Mutations in a nanobody modelled against Srp19

The starting design was a 112-residue nanobody (VHH) placed against a helix and the neighbouring strand and loops of signal recognition particle protein Srp19 from a Candidatus Bathyarchaeota archaeon. Nothing was measured: all structures and outcomes came from computational prediction.

Target sequence: MRKKRRLVFWPAYFESNNTRGEGRRVPKAQAIRSVSIGELYRAAEELELNPELKPSSAYTKKPWDRTGSVIVNKAKSKTLTTTEIASRIRSNRSKR

Starting design: EVQLVESGGGLVQAGGSLRLSCVASGITEERSLNAWYRQPPGNERDWVATISRKSTYYADSVKGRFTVSRDNAKNTLYLQMNSLEPEDTATYYCWDMDRNIWGQGTLVTVSS

Co-folded model of the target and the binder:
Amino acid sequence: MRKKRRLVFWPAYFESNNTRGEGRRVPKAQAIRSVSIGELYRAAEELELNPELKPSSAYTKKPWDRTGSVIVNKAKSKTLTTTEIASRIRSNRSKR
Amino acid sequence: EVQLVESGGGLVQAGGSLRLSCVASGITEERSLNAWYRQPPGNERDWVATISRKSTYYADSVKGRFTVSRDNAKNTLYLQMNSLEPEDTATYYCWDMDRNIWGQGTLVTVSS
């Protein structure tokens, strides 16, 4: 018998302009300014997390801002996965 | 300096079809996520469809009637709208989700 667990990621988790009370879940030094749902999704794709997009969903802490969210199956802790995604987004920006 | 320009809107009778285009200029990398939204008169902007590298996604209200697609060589996003209903009347906007850039919109009016 197998349980499937899913992780939900929001752009707000990675946003350097957010406080932790506003939903940031990485240290400010690891955060990204004005992060988009597309950058989040692309990072998850490149990390081979097989992301599913939930368009037009709203993060509970920012219900007025329907940015969408990205869902992956849990393979590692949410904390580790969050850090890897943040690192990948930062890496992708430096290649610009 | 990325710009998005929608076109293809107009007046159409219920049951009819329209194809919207959104041409992006200034794009130098392959696009990952693009979307169509619409704003009915007097209402907020509503999600219509999204296209990723692997998948397409649709709002329940348009499934089976609308098809999103894109031509990466032309940096053009399309929305094929069939079986149009008066409730589809709105200004339609394209969104480059990678860069968080919106177009200016194209009006679609569906008459009964």

Residues are numbered sequentially along each chain, not by an antibody scheme. Leu33 in the binder's CDR1 rested on Gly38, Tyr41 and Leu53 of the target. In CDR2, Tyr57 lay against target Leu53 and Pro55, while Arg53 formed a salt bridge with target Glu45 but sat near the like charge of target Arg42. Framework Trp47 covered target Pro55 and Ser56. In CDR3, the backbones of Met97 and Asp98 hydrogen-bonded to target Ser36, and Met97 also packed against target Ile37 and made a main-chain hydrogen bond with Gly38.

Each variant was compared with the parent sequence, meaning the best design up to that point. Mutations always refer to the binder.

(1) N100T, in CDR3, was inferior by the score. Asn100 had only grazed target Ser36, yet with the β-branched threonine no reliable pose was obtained. So light a contact does not explain the loss, and the starting design remained the parent sequence.

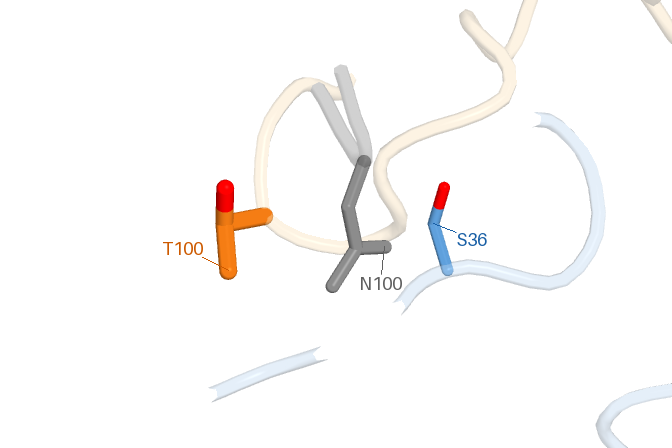
N100T laid onto the parent's pose near target Ser36, with the old side chain gray, the new one orange and target residues blue, as in all close-ups. Only one of the repeated predictions is pictured each time, with dashes for its possible hydrogen bonds; the text goes by what most predictions agree on, which may be fewer bonds.

(2) N100S gave a poorer predicted binder. Serine is small, polar and unbranched, but it too left the complex without a dependable pose. Asparagine may have mattered more for the shape of CDR3 than for its faint contact with target Ser36, and it was kept.

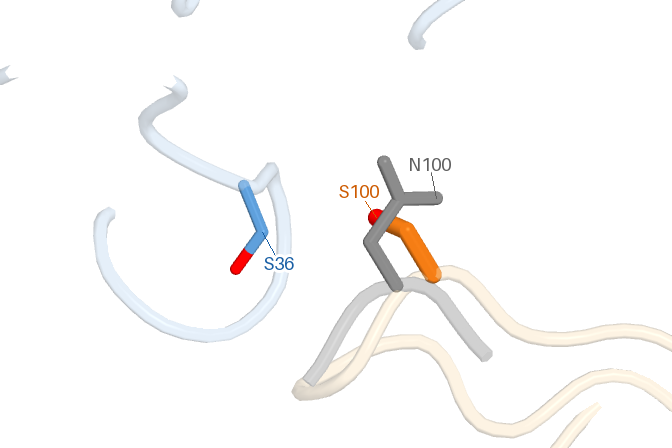
N100S beside target Ser36.

(3) T50Y, in CDR2, came out ahead in the prediction. Thr50 had hardly reached target Leu53 and Pro55, whereas Tyr50 packed against both and hydrogen-bonded to the Leu53 backbone. Binder Trp95 also gained contact with target Ile37, and binder Met97 with target Leu53. Tyrosine plausibly suited this strand because its ring can cover nonpolar side chains while its hydroxyl meets an exposed main-chain group. The variant became the parent sequence.

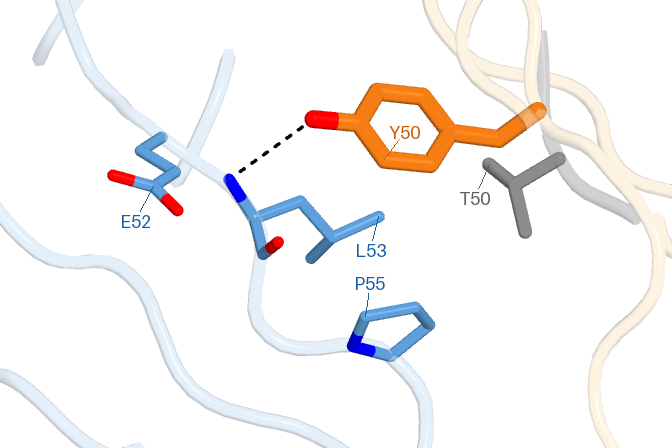
T50Y with target Glu52, Leu53 and Pro55.

(4) S55R, in CDR2, left the prediction essentially unchanged. Ser55 had no consistent contact with the target, and the longer arginine reached target Asn50 to form a hydrogen bond. Such a bond at the rim may be worth little, since water competes for both partners. The mutation was not adopted.

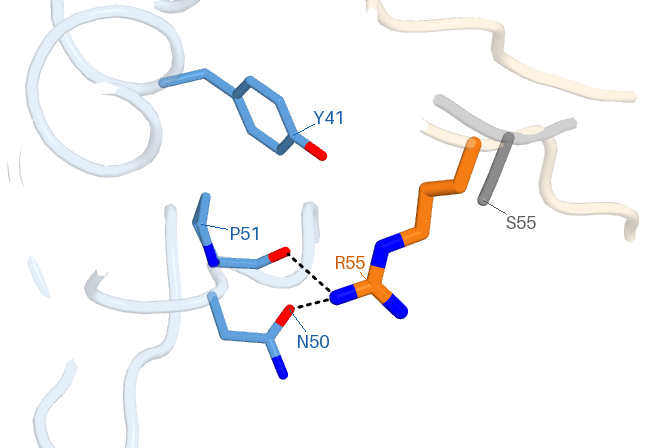
S55R with target Tyr41, Asn50 and Pro51.

(5) N100G was a predicted loss. Removing the side chain that had brushed target Ser36 again left the pose uncertain, this time with Tyr50 present in the binder. Glycine may have loosened CDR3, although flexibility alone would not account for the threonine and serine results. Asn100 stayed.

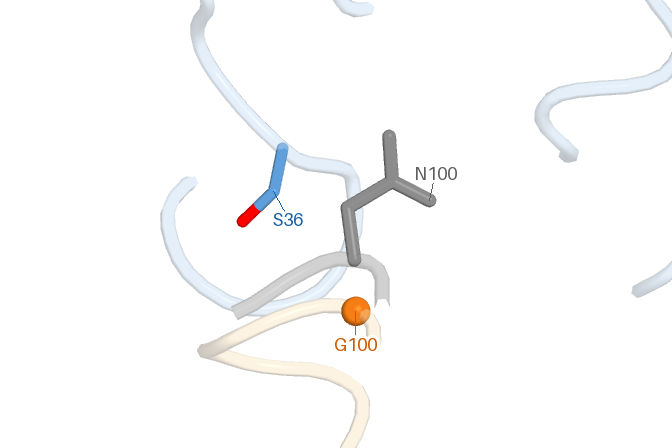
N100G next to target Ser36.

(6) N100R was expected to hurt. Arg100 did more at the interface than asparagine had, packing on target Ser36 and hydrogen-bonding to the backbone of target Ser34, so the contacts offered no reason for the decline. Four dissimilar replacements had now fallen behind, which suggested a structural role for Asn100 in its own loop. The parent sequence was retained.

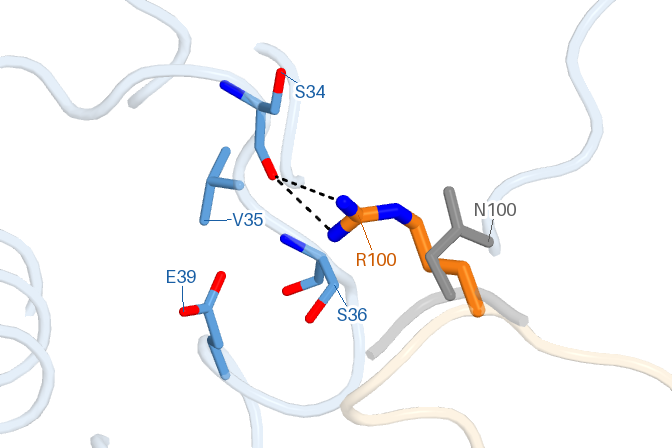
N100R with target Ser34, Val35, Ser36 and Glu39.

(7) With Y50F, the variant came out behind in the prediction. Lacking the hydroxyl, Phe50 made no hydrogen bond to the target Leu53 backbone, and its ring lay on target Tyr41 and Leu53 instead of Leu53 and Pro55. The pose shifted, and two CDR3 backbone hydrogen bonds disappeared, from binder Met97 to target Gly38 and from binder Asp98 to target Ser36. The hydroxyl thus appeared to help position the whole binder, and Tyr50 was kept.

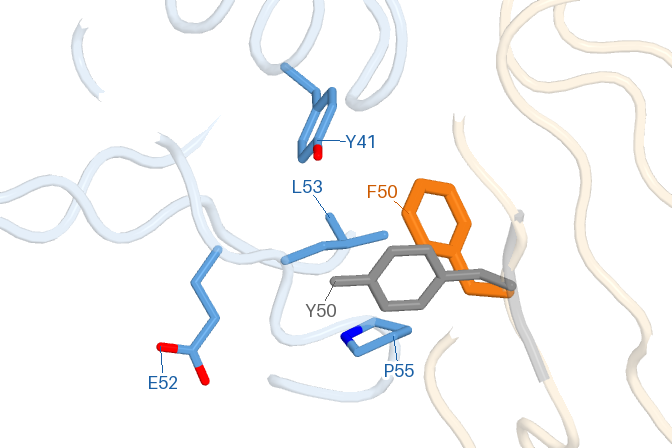
Y50F with target Tyr41, Glu52, Leu53 and Pro55.

(8) L33W, in CDR1, produced a much poorer predicted binder. Leu33 had nestled against target Tyr41 and Leu53, and with tryptophan in its place the nanobody could not be positioned reliably. The indole was probably too large for the space beside the target helix. The mutation was discarded.

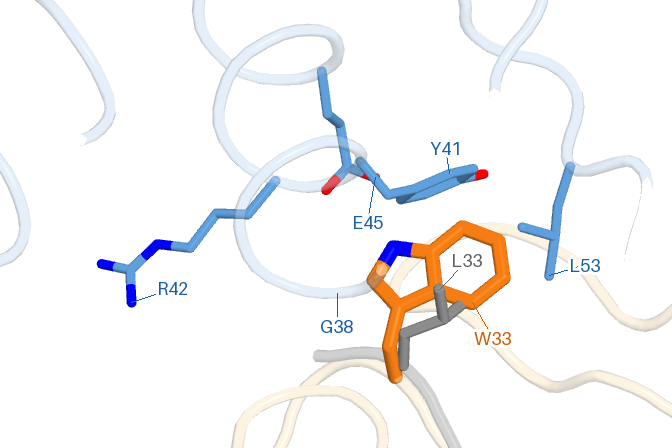
L33W laid onto the parent's pose, with target Gly38, Tyr41, Arg42, Glu45 and Leu53.

(9) S32A in CDR1, Y57H in CDR2 and D98E in CDR3 together gave a predicted gain. Ser32 had only skimmed target Arg42 and Glu45, while Ala32 packed on Arg42. Glu98 preserved the backbone hydrogen bond to target Ser36 and added packing on target Gly38 and Arg42, along with a salt bridge to Arg42, presumably owing to its extra methylene. Tyr57 no longer had a steady contact in the parent sequence, and His57 had none either. Binder Arg53 also gained packing on target Glu45. Closer engagement of Arg42 was a plausible cause, but no single mutation could be credited. All three were carried forward.

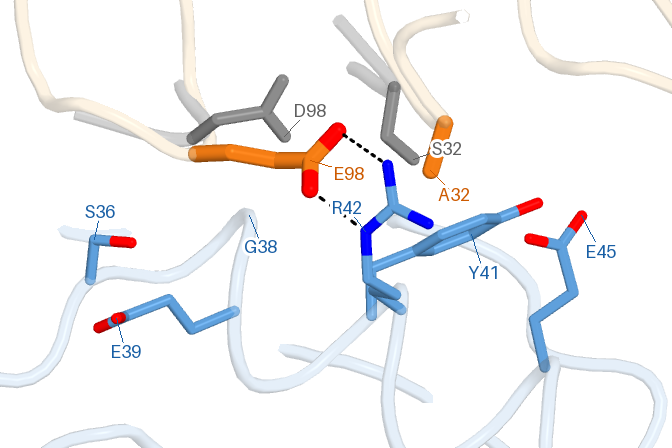
D98E and S32A with target Ser36, Gly38, Glu39, Tyr41, Arg42 and Glu45.

(10) The combination of Y50Q and R53A in CDR2 with M97Q in CDR3 was far inferior by the score. No trustworthy pose remained. The mutations removed the Tyr50 ring and hydroxyl from target Leu53 and Pro55, took away the Arg53 salt bridge to target Glu45, and put a polar amide where Met97 had lain on target Ile37 and Leu53. Any of these could have contributed, and none was kept.

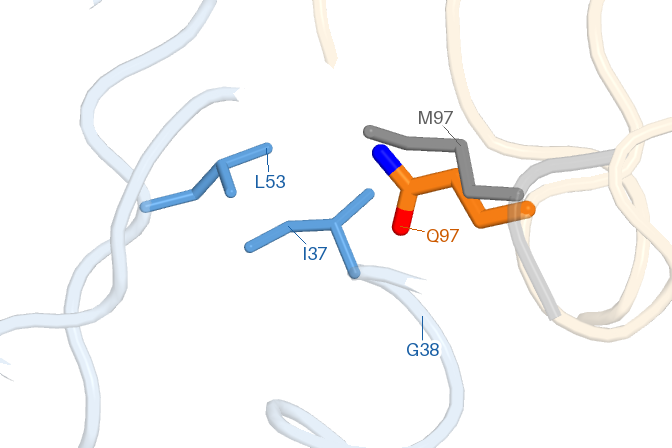
M97Q laid onto the parent's pose, with target Ile37, Gly38 and Leu53.

(11) S55R, made in the updated parent sequence, was neutral in the prediction. Where serine had no lasting contact, Arg55 hydrogen-bonded to target Asn50 and to the backbones of Asn50 and Pro51, and it packed and formed a salt bridge with target Glu52. The cost of desolvating and ordering a flexible side chain may have offset these additions. Ser55 was left in place.

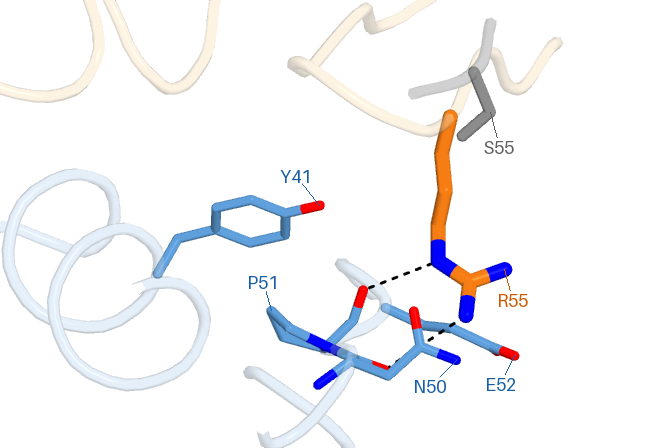
S55R with target Tyr41, Asn50, Pro51 and Glu52.

(12) L33R was expected to hurt severely. The leucine had packed on target Tyr41, and the arginine variant had no well-defined pose. A long, charged side chain was probably ill suited to this largely nonpolar spot, particularly with target Arg42 nearby. Leu33 was retained.

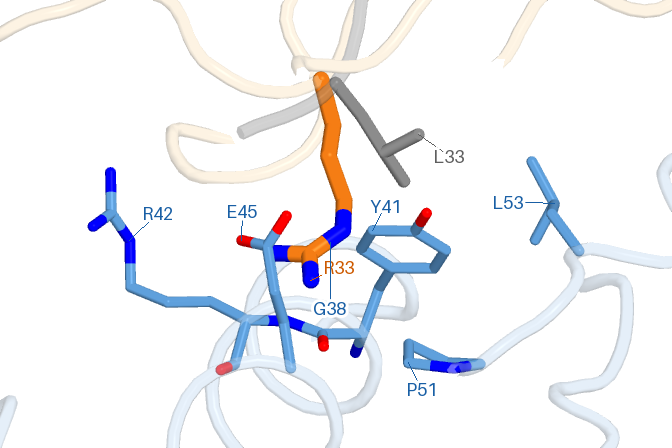
L33R laid onto the parent's pose, with target Gly38, Tyr41, Arg42, Glu45, Pro51 and Leu53.

(13) Y50W made a poorer predicted binder. Like phenylalanine, tryptophan lay on target Tyr41 and Leu53, giving up Pro55 and the hydrogen bond to the Leu53 backbone. Binder Leu33 gained contact with target Gly38, and binder Asp46 a hydrogen bond to target Ser56. However, target Arg42 lost a hydrogen bond from the binder's Glu30 backbone and the packing of Ala32, and binder Arg53 stopped packing on target Glu45. A larger ring evidently could not stand in for the hydroxyl, so tyrosine stayed.

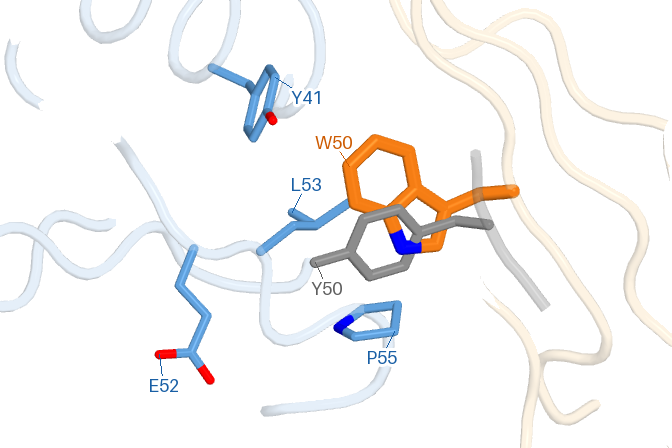
Y50W with target Tyr41, Glu52, Leu53 and Pro55.

(14) R53Y, in CDR2, came out behind in the prediction. It removed the like charge near target Arg42, but also the salt bridge and packing with target Glu45, which Tyr53 scarcely reached. New contacts formed from binder Leu33, Tyr50 and Ser52 to target Gly38, Tyr41 and Glu45, respectively. Meanwhile binder Glu30 and Ala32 lost their hold on target Arg42, and binder Met97 left target Ile37. The salt bridge seemed to be worth more than the repulsion cost, and Arg53 was kept.

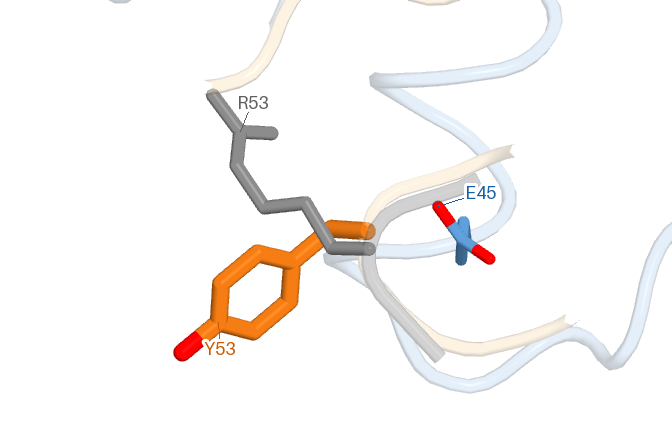
R53Y near target Glu45, with the parent laid onto the variant's pose.

(15) R31E and A32E in CDR1, combined with Y50Q, led to a large predicted loss. Arg31 had been in marginal contact with target Arg42, and Ala32 had packed on it. Glutamates might complement that arginine, but they would also lie near target Glu45, and the Tyr50 contacts with target Leu53 and Pro55 were removed at the same time. No credible pose emerged, and the three effects could not be separated. The parent sequence stood.

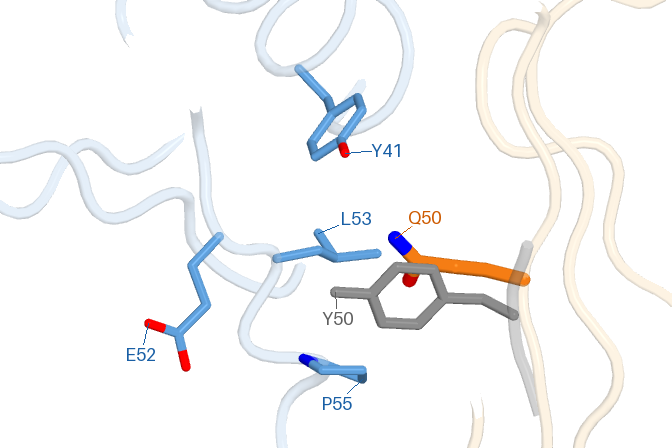
Y50Q with target Tyr41, Glu52, Leu53 and Pro55.

(16) R31S on its own was superior by the score. Serine, like the arginine before it, made only glancing contact with target Arg42. Elsewhere, the binder's framework Tyr37 gained a hydrogen bond to target Ser56 and binder Glu98 packed on target Glu39, while binder Arg53 lost its packing on target Glu45. Removing a bulky positive side chain near Arg42 may have let the binder settle more favorably. This variant became the parent sequence.

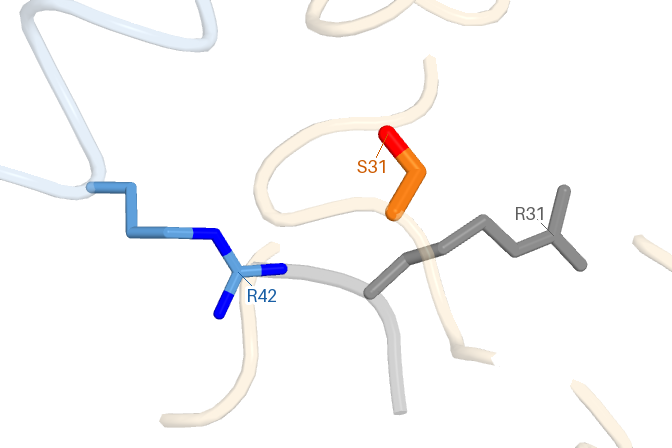
R31S beside target Arg42.

(17) L33F fell far behind in the prediction. Whereas leucine had packed on target Tyr41 and Leu53, the phenyl ring lay along the helix on Tyr41, Arg42 and Glu45. Binder Trp95 gained contact with target Ile37, but the contacts of binder Glu30 and Ala32 with target Arg42 were lost, as was the hydrogen bond from binder Tyr37 to target Ser56. Together with tryptophan and arginine, this pointed to a size limit at position 33. Leucine was kept.

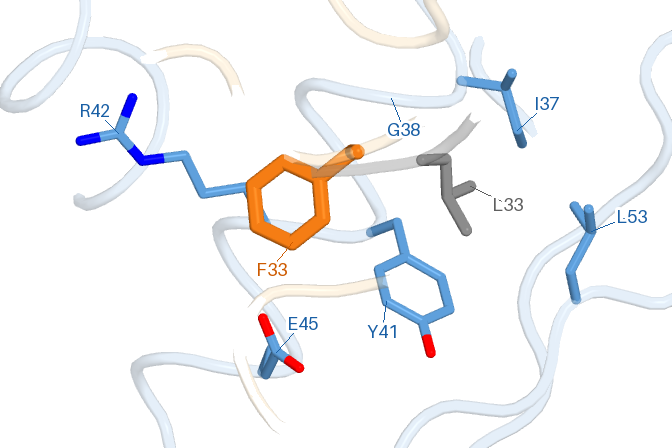
L33F with target Ile37, Gly38, Tyr41, Arg42, Glu45 and Leu53.

(18) E30Y in CDR1, K54Y in CDR2 and E98Y in CDR3 were jointly expected to hurt. Tyr30 lost the backbone hydrogen bond to target Arg42 and found no steady partner. Lys54 had skirted target Glu45 and Asn50, and Tyr54 only brushed Glu45. Tyr98 packed on Arg42 and hydrogen-bonded to Glu45, but gave up the salt bridge, the backbone bond to target Ser36 and the packing on target Gly38 and Glu39. Binder Trp95 gained target Ile37, while binder Ala32 and Tyr37 lost their contacts. Weaker engagement of Arg42 may have been responsible, though no mutation was isolated. None was adopted.

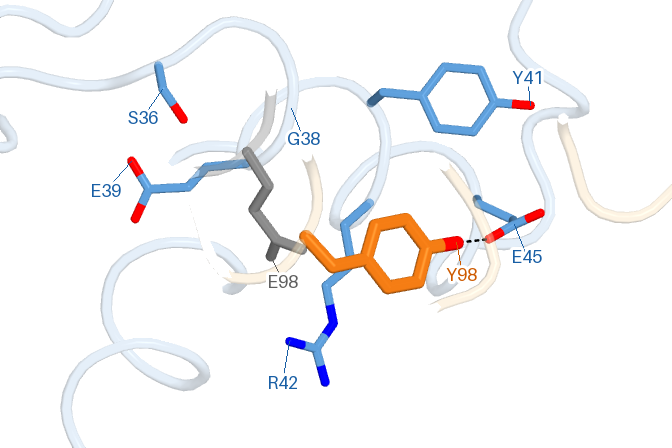
E98Y with target Ser36, Gly38, Glu39, Tyr41, Arg42 and Glu45.

The best design overall was variant 16, carrying R31S, S32A, T50Y, Y57H and D98E. It was a far better predicted binder than the starting design, and its interface was modelled with confidence.

Final design: EVQLVESGGGLVQAGGSLRLSCVASGITEESALNAWYRQPPGNERDWVAYISRKSTHYADSVKGRFTVSRDNAKNTLYLQMNSLEPEDTATYYCWDMERNIWGQGTLVTVSS

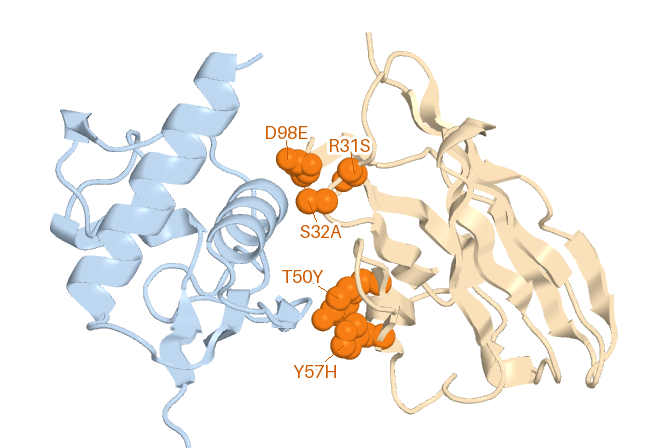
The final complex, with the target pale blue, the binder pale orange and the side chains that differ from the start as orange spheres.

The predictions favored a binder that covered the target's nonpolar patch of Ile37, Tyr41, Leu53 and Pro55 with well-fitted side chains. Binder position 33 called for a compact aliphatic residue such as leucine, and position 50 for tyrosine, whose hydroxyl could reach the target Leu53 backbone. Binder Met97 packed on target Ile37 and Leu53 and, with Glu98, supplied backbone hydrogen bonds at the start of the target helix. Binder Ser52 met target Tyr41, while framework Trp47 and Tyr37 met target Pro55 and Ser56.

Around target Arg42, the favored arrangement was a small, uncharged residue at binder position 31, the Glu30 backbone hydrogen bond, and Ala32 with the salt-bridging Glu98, although those last two were introduced only as part of a group. Arginine was preferred to tyrosine at binder position 53, and asparagine to every alternative at position 100 despite its minimal contact. The predictions argued against larger side chains at binder position 33 and against rings lacking the hydroxyl at position 50, and they gave no reward for extra polar contacts from position 55.